User: How can a nanobody grip a site where greasy side chains lie among lysines and exposed backbone? The target is glycerol dehydratase from Clostridium.

Target sequence: MINHYLDKPAIVIYKNKDIKNVVDFDELLWGIEEENIPCRVDIKDEKSAEKLAYKAAQDSKLGIGIGIGNDNRLVITHSKLNFGETLFDVDLERDVYILRNLGSNAARIVKGVPLKKYKD

Starting nanobody: QVQLVESGGGLVQAGGSLRLSCTASGRTSSILVMAWFRQAPGKEREFLATVFWSDGSTYYMDSVKGRFTISRDKGKNTVYLQMDSLKPEDTAVYYCTAMLLTPSGESYWGQGTQVTVSS

Predicted complex (target, then binder):
């Protein structure tokens, strides 16, 4: 049996299995969804947001990976970047408005359109 | 700054084909992605397809999948949109975009090229 789920173009989000309190996570997803770019989420054992994001970007046919780690970070990266290089790296417990715009920005990178302001 | 110039638009009969080009000039070394949009009269701009610059991977909206093909030539800093099986509802101004891989996410639009599909 072949897992066709992994063959579809999508922004890939890898989330550590032990992280809780996902209210801000829904805002991230809604940000992506409002831009009409597909995404998928999988749960992983890996604790590091940076490692999760790196692997997610490699697995994404759109080249965009998001890692949500037990290190309390959210990292967004691109498959063109080397490990250790990121597009966004933020504290997961920040304002929900930041996460909505970060989700939108992940999708906007795919579309090649201007990014929303997400912090100050 | 990056400048984008589209070309290849024109008048074509339904069922026909056109190939659009969009050439980037200026500070192009950090292009991450180029994409095509269109805007029909009285409608909002519609995203169609994107190509990632480094590896040429692509994504298409369902409305054009199977009929349109996006591709790029890195040596010419040019993205193409091959449009086949054209329909009158494909009539629009077609725009290309480019985004740079920078912290600010600089993004640029071309001036547009008109495509008119007659029945």
């Amino acid at each position: 049996m072949i897992n066709h789920y992994l063959d579809k173009p999508a922004i890939v989000i890898y989330k550590n299995k032990d992280i809780k309190n996902v209210v801000d996570f829904d805002e991230l997803l809604w940000g992506i969804e409002e831009e009409n770019i597909p995404c998928r989420v999988d749960i992983k054992d890996e604790k590091s947001a940076e490692k999760l994001a790196y692997k997610a970007a490699q697995d994404s046919k759109l080249g965009i990976g998001i890692g949500i780690g037990n290190d309390n970070r959210l990292v967004i990266t691109h498959s063109k970047l080397n490990f250790g290089e990121t597009l966004f790296d933020v504290d997961l417990e920040r304002d929900v408005y930041i996460l909505r715009n970060l989700g939108s920005n992940a999708a906007r990178i795919v579309k090649g359109v201007p990014l929303k302001k997400y912090k100050d | 700054q990056v400048q984008l110039v589209e070309s290849g638009g024109g008048l074509v009969q339904a069922g026909g084909s056109l190939r659009l080009s969009c050439t980037a000039s200026g500070r192009t070394s950090s292009i991450l992605v180029m994409a095509w949009f269109r805007q029909a009269p009285g409608k909002e701009r519609e995203f169609l397809a994107t190509v990632f610059w480094s590896d040429g991977s692509t994504y298409y909206m369902d409305s054009v999948k199977g009929r349109f093909t996006i591709s790029r030539d890195k040596g010419k800093n040019t993205v193409y949109l091959q449009m086949d099986s054209l329909k009158p509802e494909d009539t629009a101004v077609y725009y290309c975009t480019a985004m740079l891989l920078t912290p600010s996410g600089e993004s640029y639009w071309g001036q547009g090229t008109q495509v008119t599909v007659s029945s």

Reply: It has to cover nonpolar surface while leaving polar groups a partner or access to water. All structures and outcomes here are model predictions, so experiments could show different effects on binding. Residues are numbered sequentially along each chain, not by an antibody scheme.

User: The nanobody's Val33, in CDR1, only brushes target Ile109, Val110 and Gly112. What does p.Val33Pro do?

Reply: Predicted affinity is lower than for the starting design, which remains the current lead. The variant has no reliable placement on the target. Proline may distort the backbone where CDR1 enters a strand.

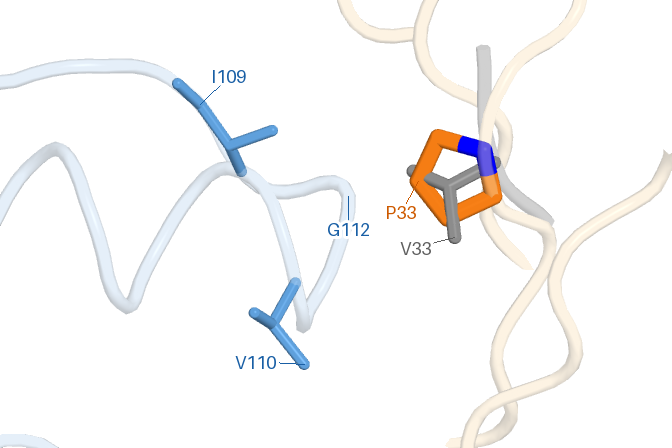
The change p.Val33Pro near Ile109, Val110 and Gly112, with the old side chain gray, the new one orange and target residues blue. Here and below, any dashes link polar atoms that lie close in one sampled model; a bond that most other predictions lack is treated as absent in the text.

User: Phe52 in CDR2 rests against target Leu62, His78 and Val110. What about p.Phe52Met?

Reply: This variant is predicted to bind more tightly and becomes the current lead. Met52 keeps only the His78 contact, while binder Leu32 gains target Lys80 and binder Met61 gains target Asn36. A flexible chain may let the surrounding surfaces settle together better than a rigid ring does.

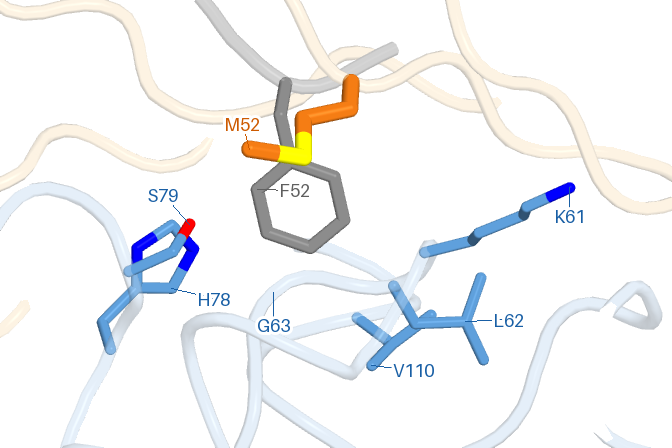
The change p.Phe52Met near target Leu62, His78 and Val110.

User: Thr97, at the base of CDR3, hydrogen-bonds to the backbone of target Lys111. How does p.Thr97Pro fare?

Reply: It is expected to be a much weaker binder, with no trustworthy pose. Proline has neither a hydroxyl nor a backbone NH, so it probably loses that bond and disturbs the strand.

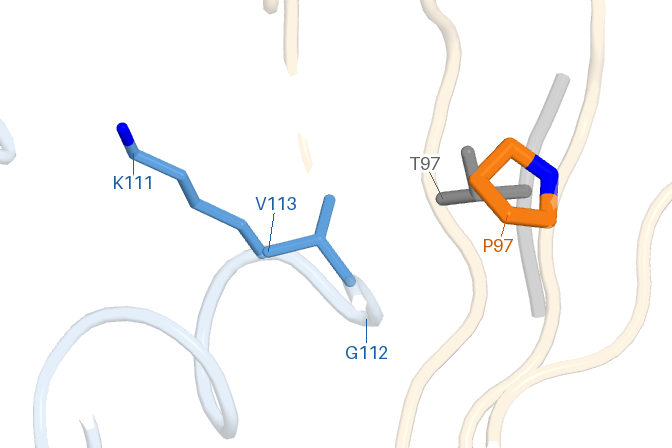
The change p.Thr97Pro beside target Lys111, Gly112 and Val113.

User: Thr50 in CDR2 hydrogen-bonds to the backbone of target Val110. What happens with p.Thr50Ser?

Reply: Predicted binding is sharply reduced, and the docking is uncertain. Serine keeps the hydroxyl, so threonine's methyl group may be needed to fill space or orient it.

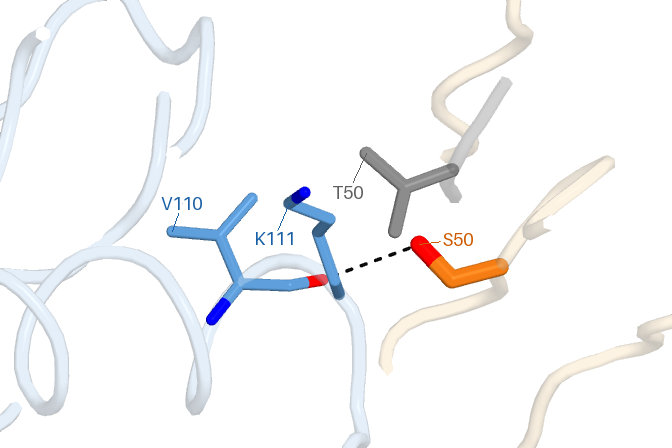
The change p.Thr50Ser beside target Val110 and Lys111.

User: And p.Thr50Lys, at that same contact with Val110?

Reply: Predicted affinity is far lower, again without a dependable pose. Lysine likely brings too much length, and a charge, into a snug spot.

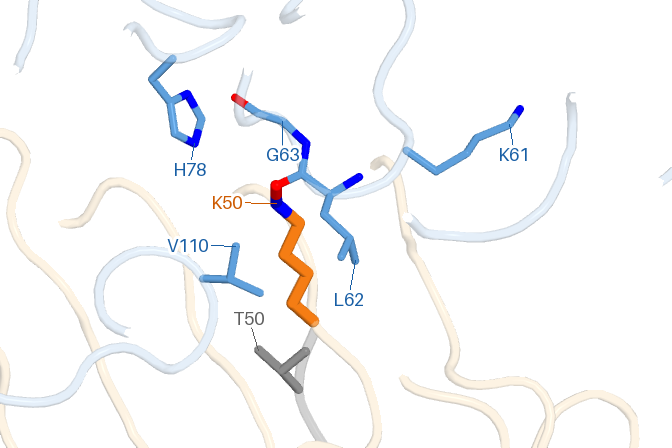
The change p.Thr50Lys near target Leu62, His78 and Val110.

User: Leu101 in CDR3 lies against target Lys80 and Leu81. What about p.Leu101Lys?

Reply: That change is expected to hurt greatly, and no clear binding arrangement emerges. It plausibly trades nonpolar packing for repulsion from Lys80.

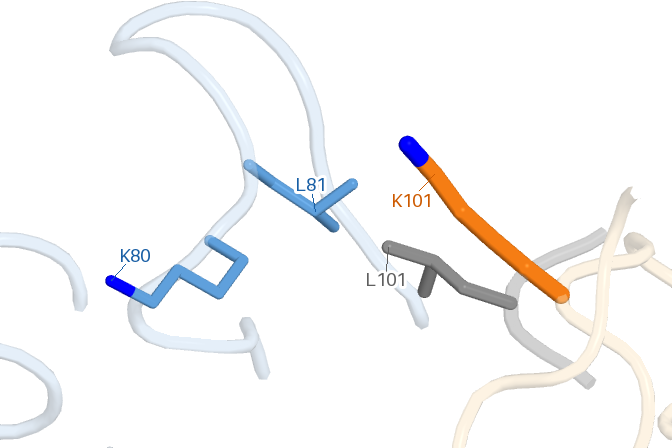
The change p.Leu101Lys beside target Lys80 and Leu81.

User: Back at Thr50 and its bond to target Val110, what does p.Thr50Phe do?

Reply: The variant is predicted to bind far more weakly and cannot be placed with confidence. With smaller, longer and aromatic replacements all faring poorly, the position seems to need threonine's particular shape and polarity.

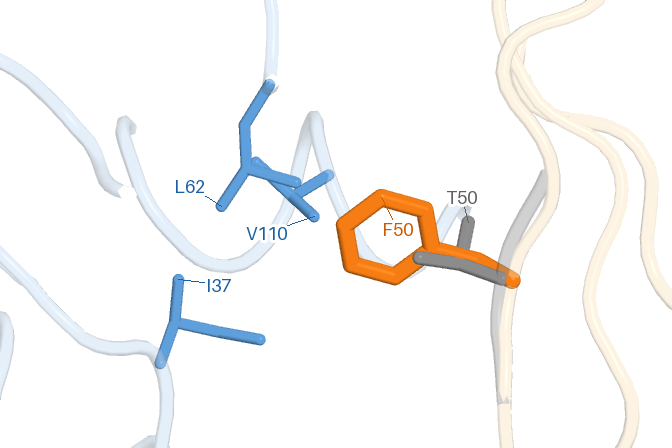
The change p.Thr50Phe, laid onto the earlier design's pose, near target Ile37, Leu62 and Val110.

User: Ser107 in CDR3 sits against target Val113 and Pro114. How about p.Ser107Glu?

Reply: Predicted binding is greatly reduced, leaving the pose unresolved. A larger, charged side chain may be hard to accommodate against these nonpolar residues. The current lead still carries only p.Phe52Met.

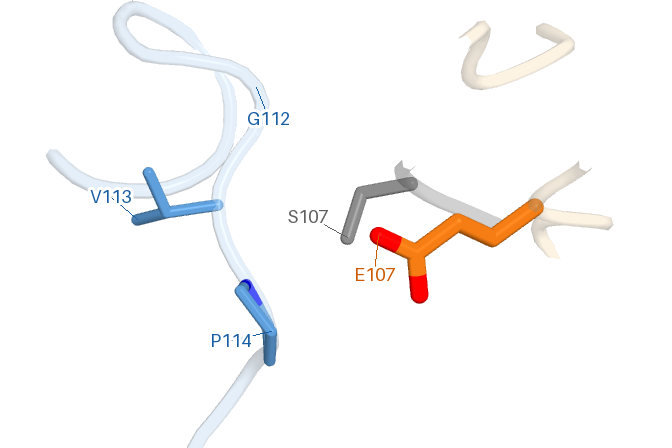
The change p.Ser107Glu beside target Gly112, Val113 and Pro114.

User: Ser57 in CDR2 just grazes target Lys61. What comes of p.Ser57Thr?

Reply: Predicted affinity is higher, and the change joins the current lead. Thr57 packs against Lys61, its extra methyl perhaps meeting the lysine's hydrocarbon stem. Binder Met52 gains target Leu62 and binder Thr97 gains target Gly112, although binder Tyr59 loses target Pro9.

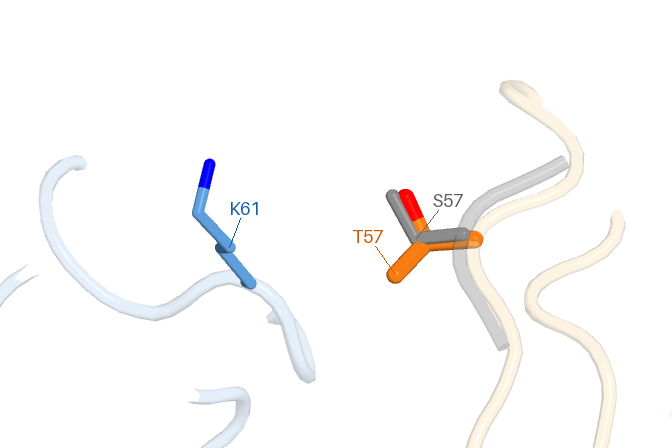
The change p.Ser57Thr beside target Lys61.

User: The binder's Met52 now touches target Leu62. What does the reversal p.Met52Phe do?

Reply: It is expected to hurt substantially. The ring reaches Leu62, His78 and Val110, but binder Ala35, Phe47 and Thr97 lose target Lys111, Ile37 and Gly112, respectively. Its local fit may come at the expense of the wider interface.

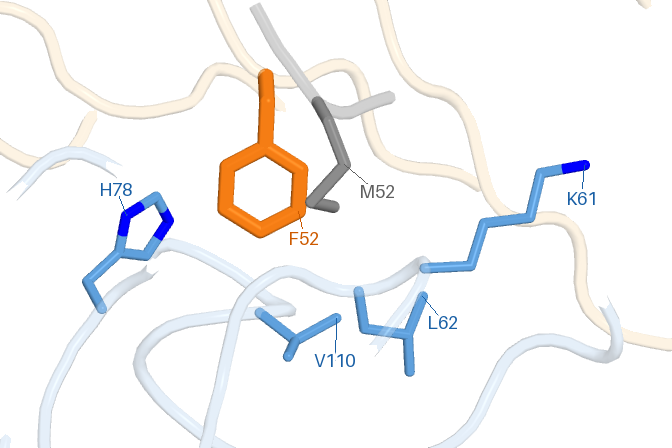
The change p.Met52Phe near target Leu62, His78 and Val110.

User: Gly105 in CDR3 makes only glancing contact with target Leu115. What about p.Gly105Trp?

Reply: This is expected to be a stronger binder and becomes the current lead. Trp105 lies against target His78, Leu81, Leu87 and Ile109, while binder Leu101 gives up Leu81. The broad indole probably covers a largely hydrophobic patch that glycine cannot reach.

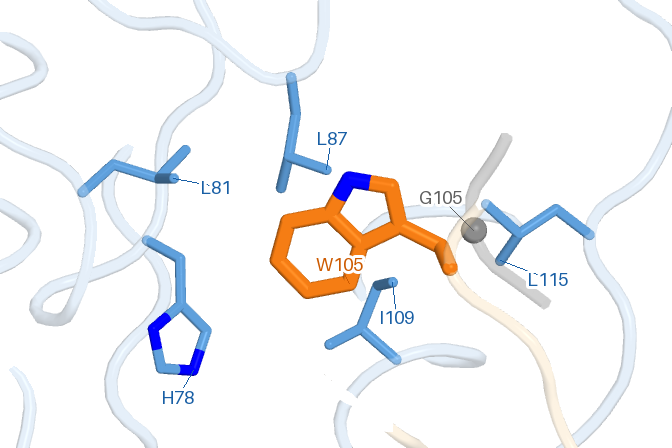
The change p.Gly105Trp among target His78, Leu81, Leu87, Ile109 and Leu115.

User: Leu32 in CDR1 contacts target His78 and Lys80. How does p.Leu32His compare?

Reply: Predicted binding is reduced, so leucine stays. His32 packs against His78 and hydrogen-bonds to it, but loses Lys80. Binder Ala35, Thr97 and Trp105 also lose target Lys111, Gly112 and Leu81, respectively. The new bond apparently does not repay the lost packing.

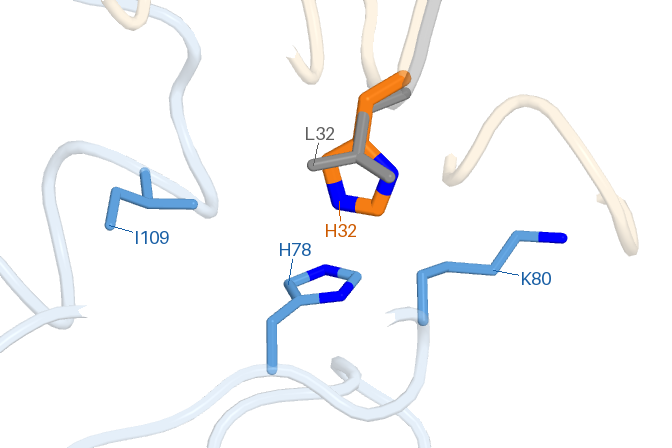
The change p.Leu32His near target His78, Lys80 and Ile109.

User: Tyr108 in CDR3 scarcely meets target Gly112. What happens with p.Tyr108Thr?

Reply: Predicted binding is essentially unchanged, and the current lead keeps tyrosine. Threonine is just as marginal a contact, suggesting that this side chain contributes little.

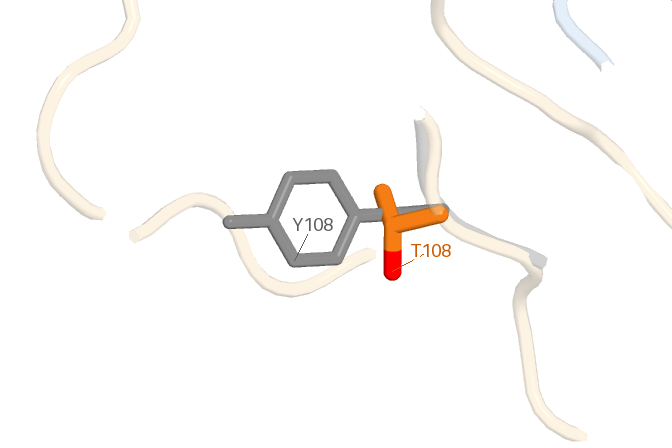
The change p.Tyr108Thr, with no target residue close enough to be drawn.

User: Tyr59 in CDR2 leans on target Ile37 and Pro38. What about p.Tyr59Ile?

Reply: Predicted affinity is about the same, so the change is not kept. Ile59 contacts target Pro9, Pro38 and Leu62. Binder Val33 gains target Val110, and binder Thr97 bonds to the backbone of target Gly112. One nonpolar fit seems to substitute for another.

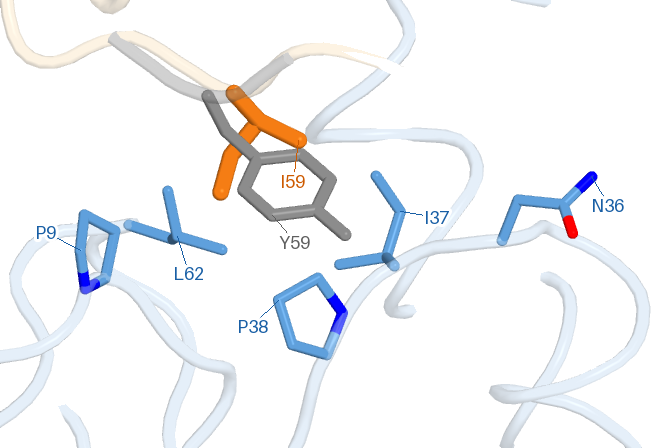
The change p.Tyr59Ile near target Pro9, Ile37, Pro38 and Leu62.

User: With Trp105 in the current lead and Met52 still against target Leu62, what does p.Met52Phe do now?

Reply: The variant is predicted to bind much more weakly. Phe52 contacts His78. Binder Asp55 forms a salt bridge with target Lys80 and binder Tyr59 reaches target Leu62, but binder Leu32, Met61 and Trp105 lose target Lys80, Asn36 and Leu81, respectively. Again the ring appears to shift the interface unfavorably.

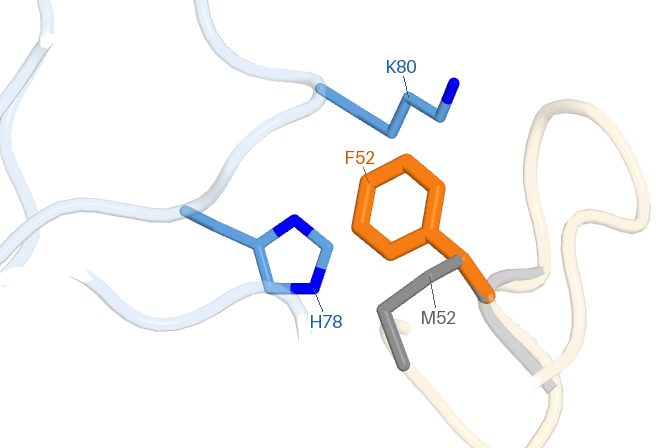
The change p.Met52Phe, with the old binder laid onto the new pose, near target His78 and Lys80.

User: Returning to Tyr59, against target Ile37 and Pro38, how does p.Tyr59Trp fare?

Reply: Predicted binding is little changed, and tyrosine stays. Trp59 keeps Pro38 and hydrogen-bonds to the backbone of target Asn36, while binder Val33 gains target Val110. This position seems to accept varied hydrophobic shapes.

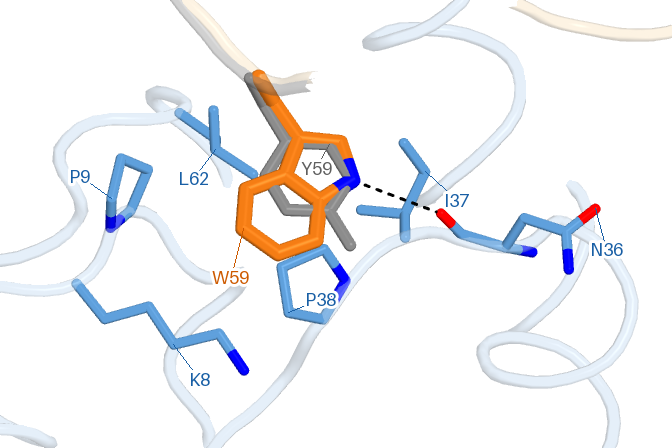
The change p.Tyr59Trp near target Asn36, Ile37 and Pro38.

User: Ala35, at the end of CDR1, is in contact with target Lys111. What about p.Ala35Phe?

Reply: Predicted affinity is much lower, and no convincing pose is found. There is probably no room for a ring so close to the target.

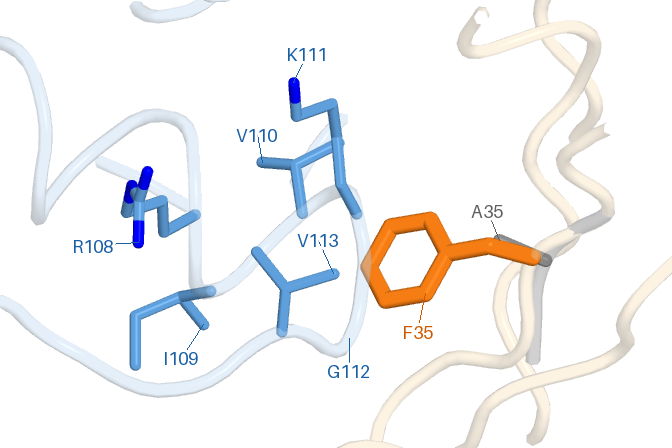
The change p.Ala35Phe, laid onto the earlier design's pose, near target Val110, Lys111 and Gly112.

User: Which design comes out best overall?

Reply: The one carrying p.Phe52Met+p.Ser57Thr+p.Gly105Trp. It is predicted to bind far more tightly than the starting nanobody, with a confidently modelled interface.

Final sequence: QVQLVESGGGLVQAGGSLRLSCTASGRTSSILVMAWFRQAPGKEREFLATVMWSDGTTYYMDSVKGRFTISRDKGKNTVYLQMDSLKPEDTAVYYCTAMLLTPSWESYWGQGTQVTVSS

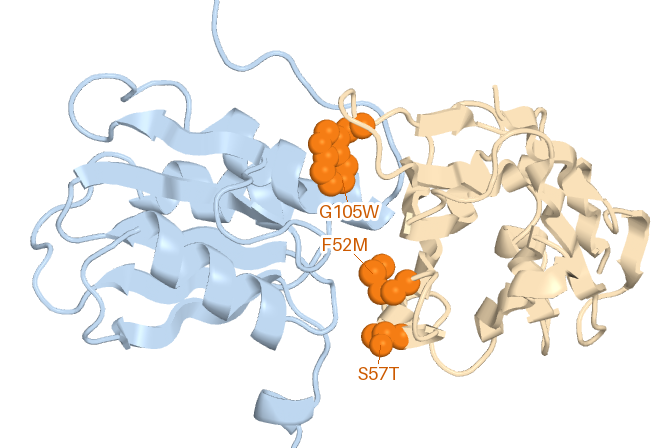
The final complex, with the target pale blue, the binder pale orange and side chains that differ from the start as orange spheres.

User: So what does this target want from a binder?

Reply: The predictions favor a close fit along target Ile109 to Pro114. The binder's Thr50 and Thr97 hydrogen-bond to the backbone there, Ala35 and Ser107 supply small side chains, and Phe37, Phe47, Met99 and Trp109 provide nonpolar packing.

Around that core, they favor flexible methionine at binder position 52 by target Leu62, threonine at 57 against target Lys61, tryptophan at 105 over the target's Leu81 and Leu87 patch, and leucines at 32 and 101 by target Lys80. Binder positions 59 and 108 appear more tolerant.

They argue against proline at 33 or 97, phenylalanine at 35 or 52, histidine at 32, lysine at 101, glutamate at 107 and replacing Thr50. An added hydrogen bond or salt bridge does not ensure better predicted binding when packing is lost elsewhere.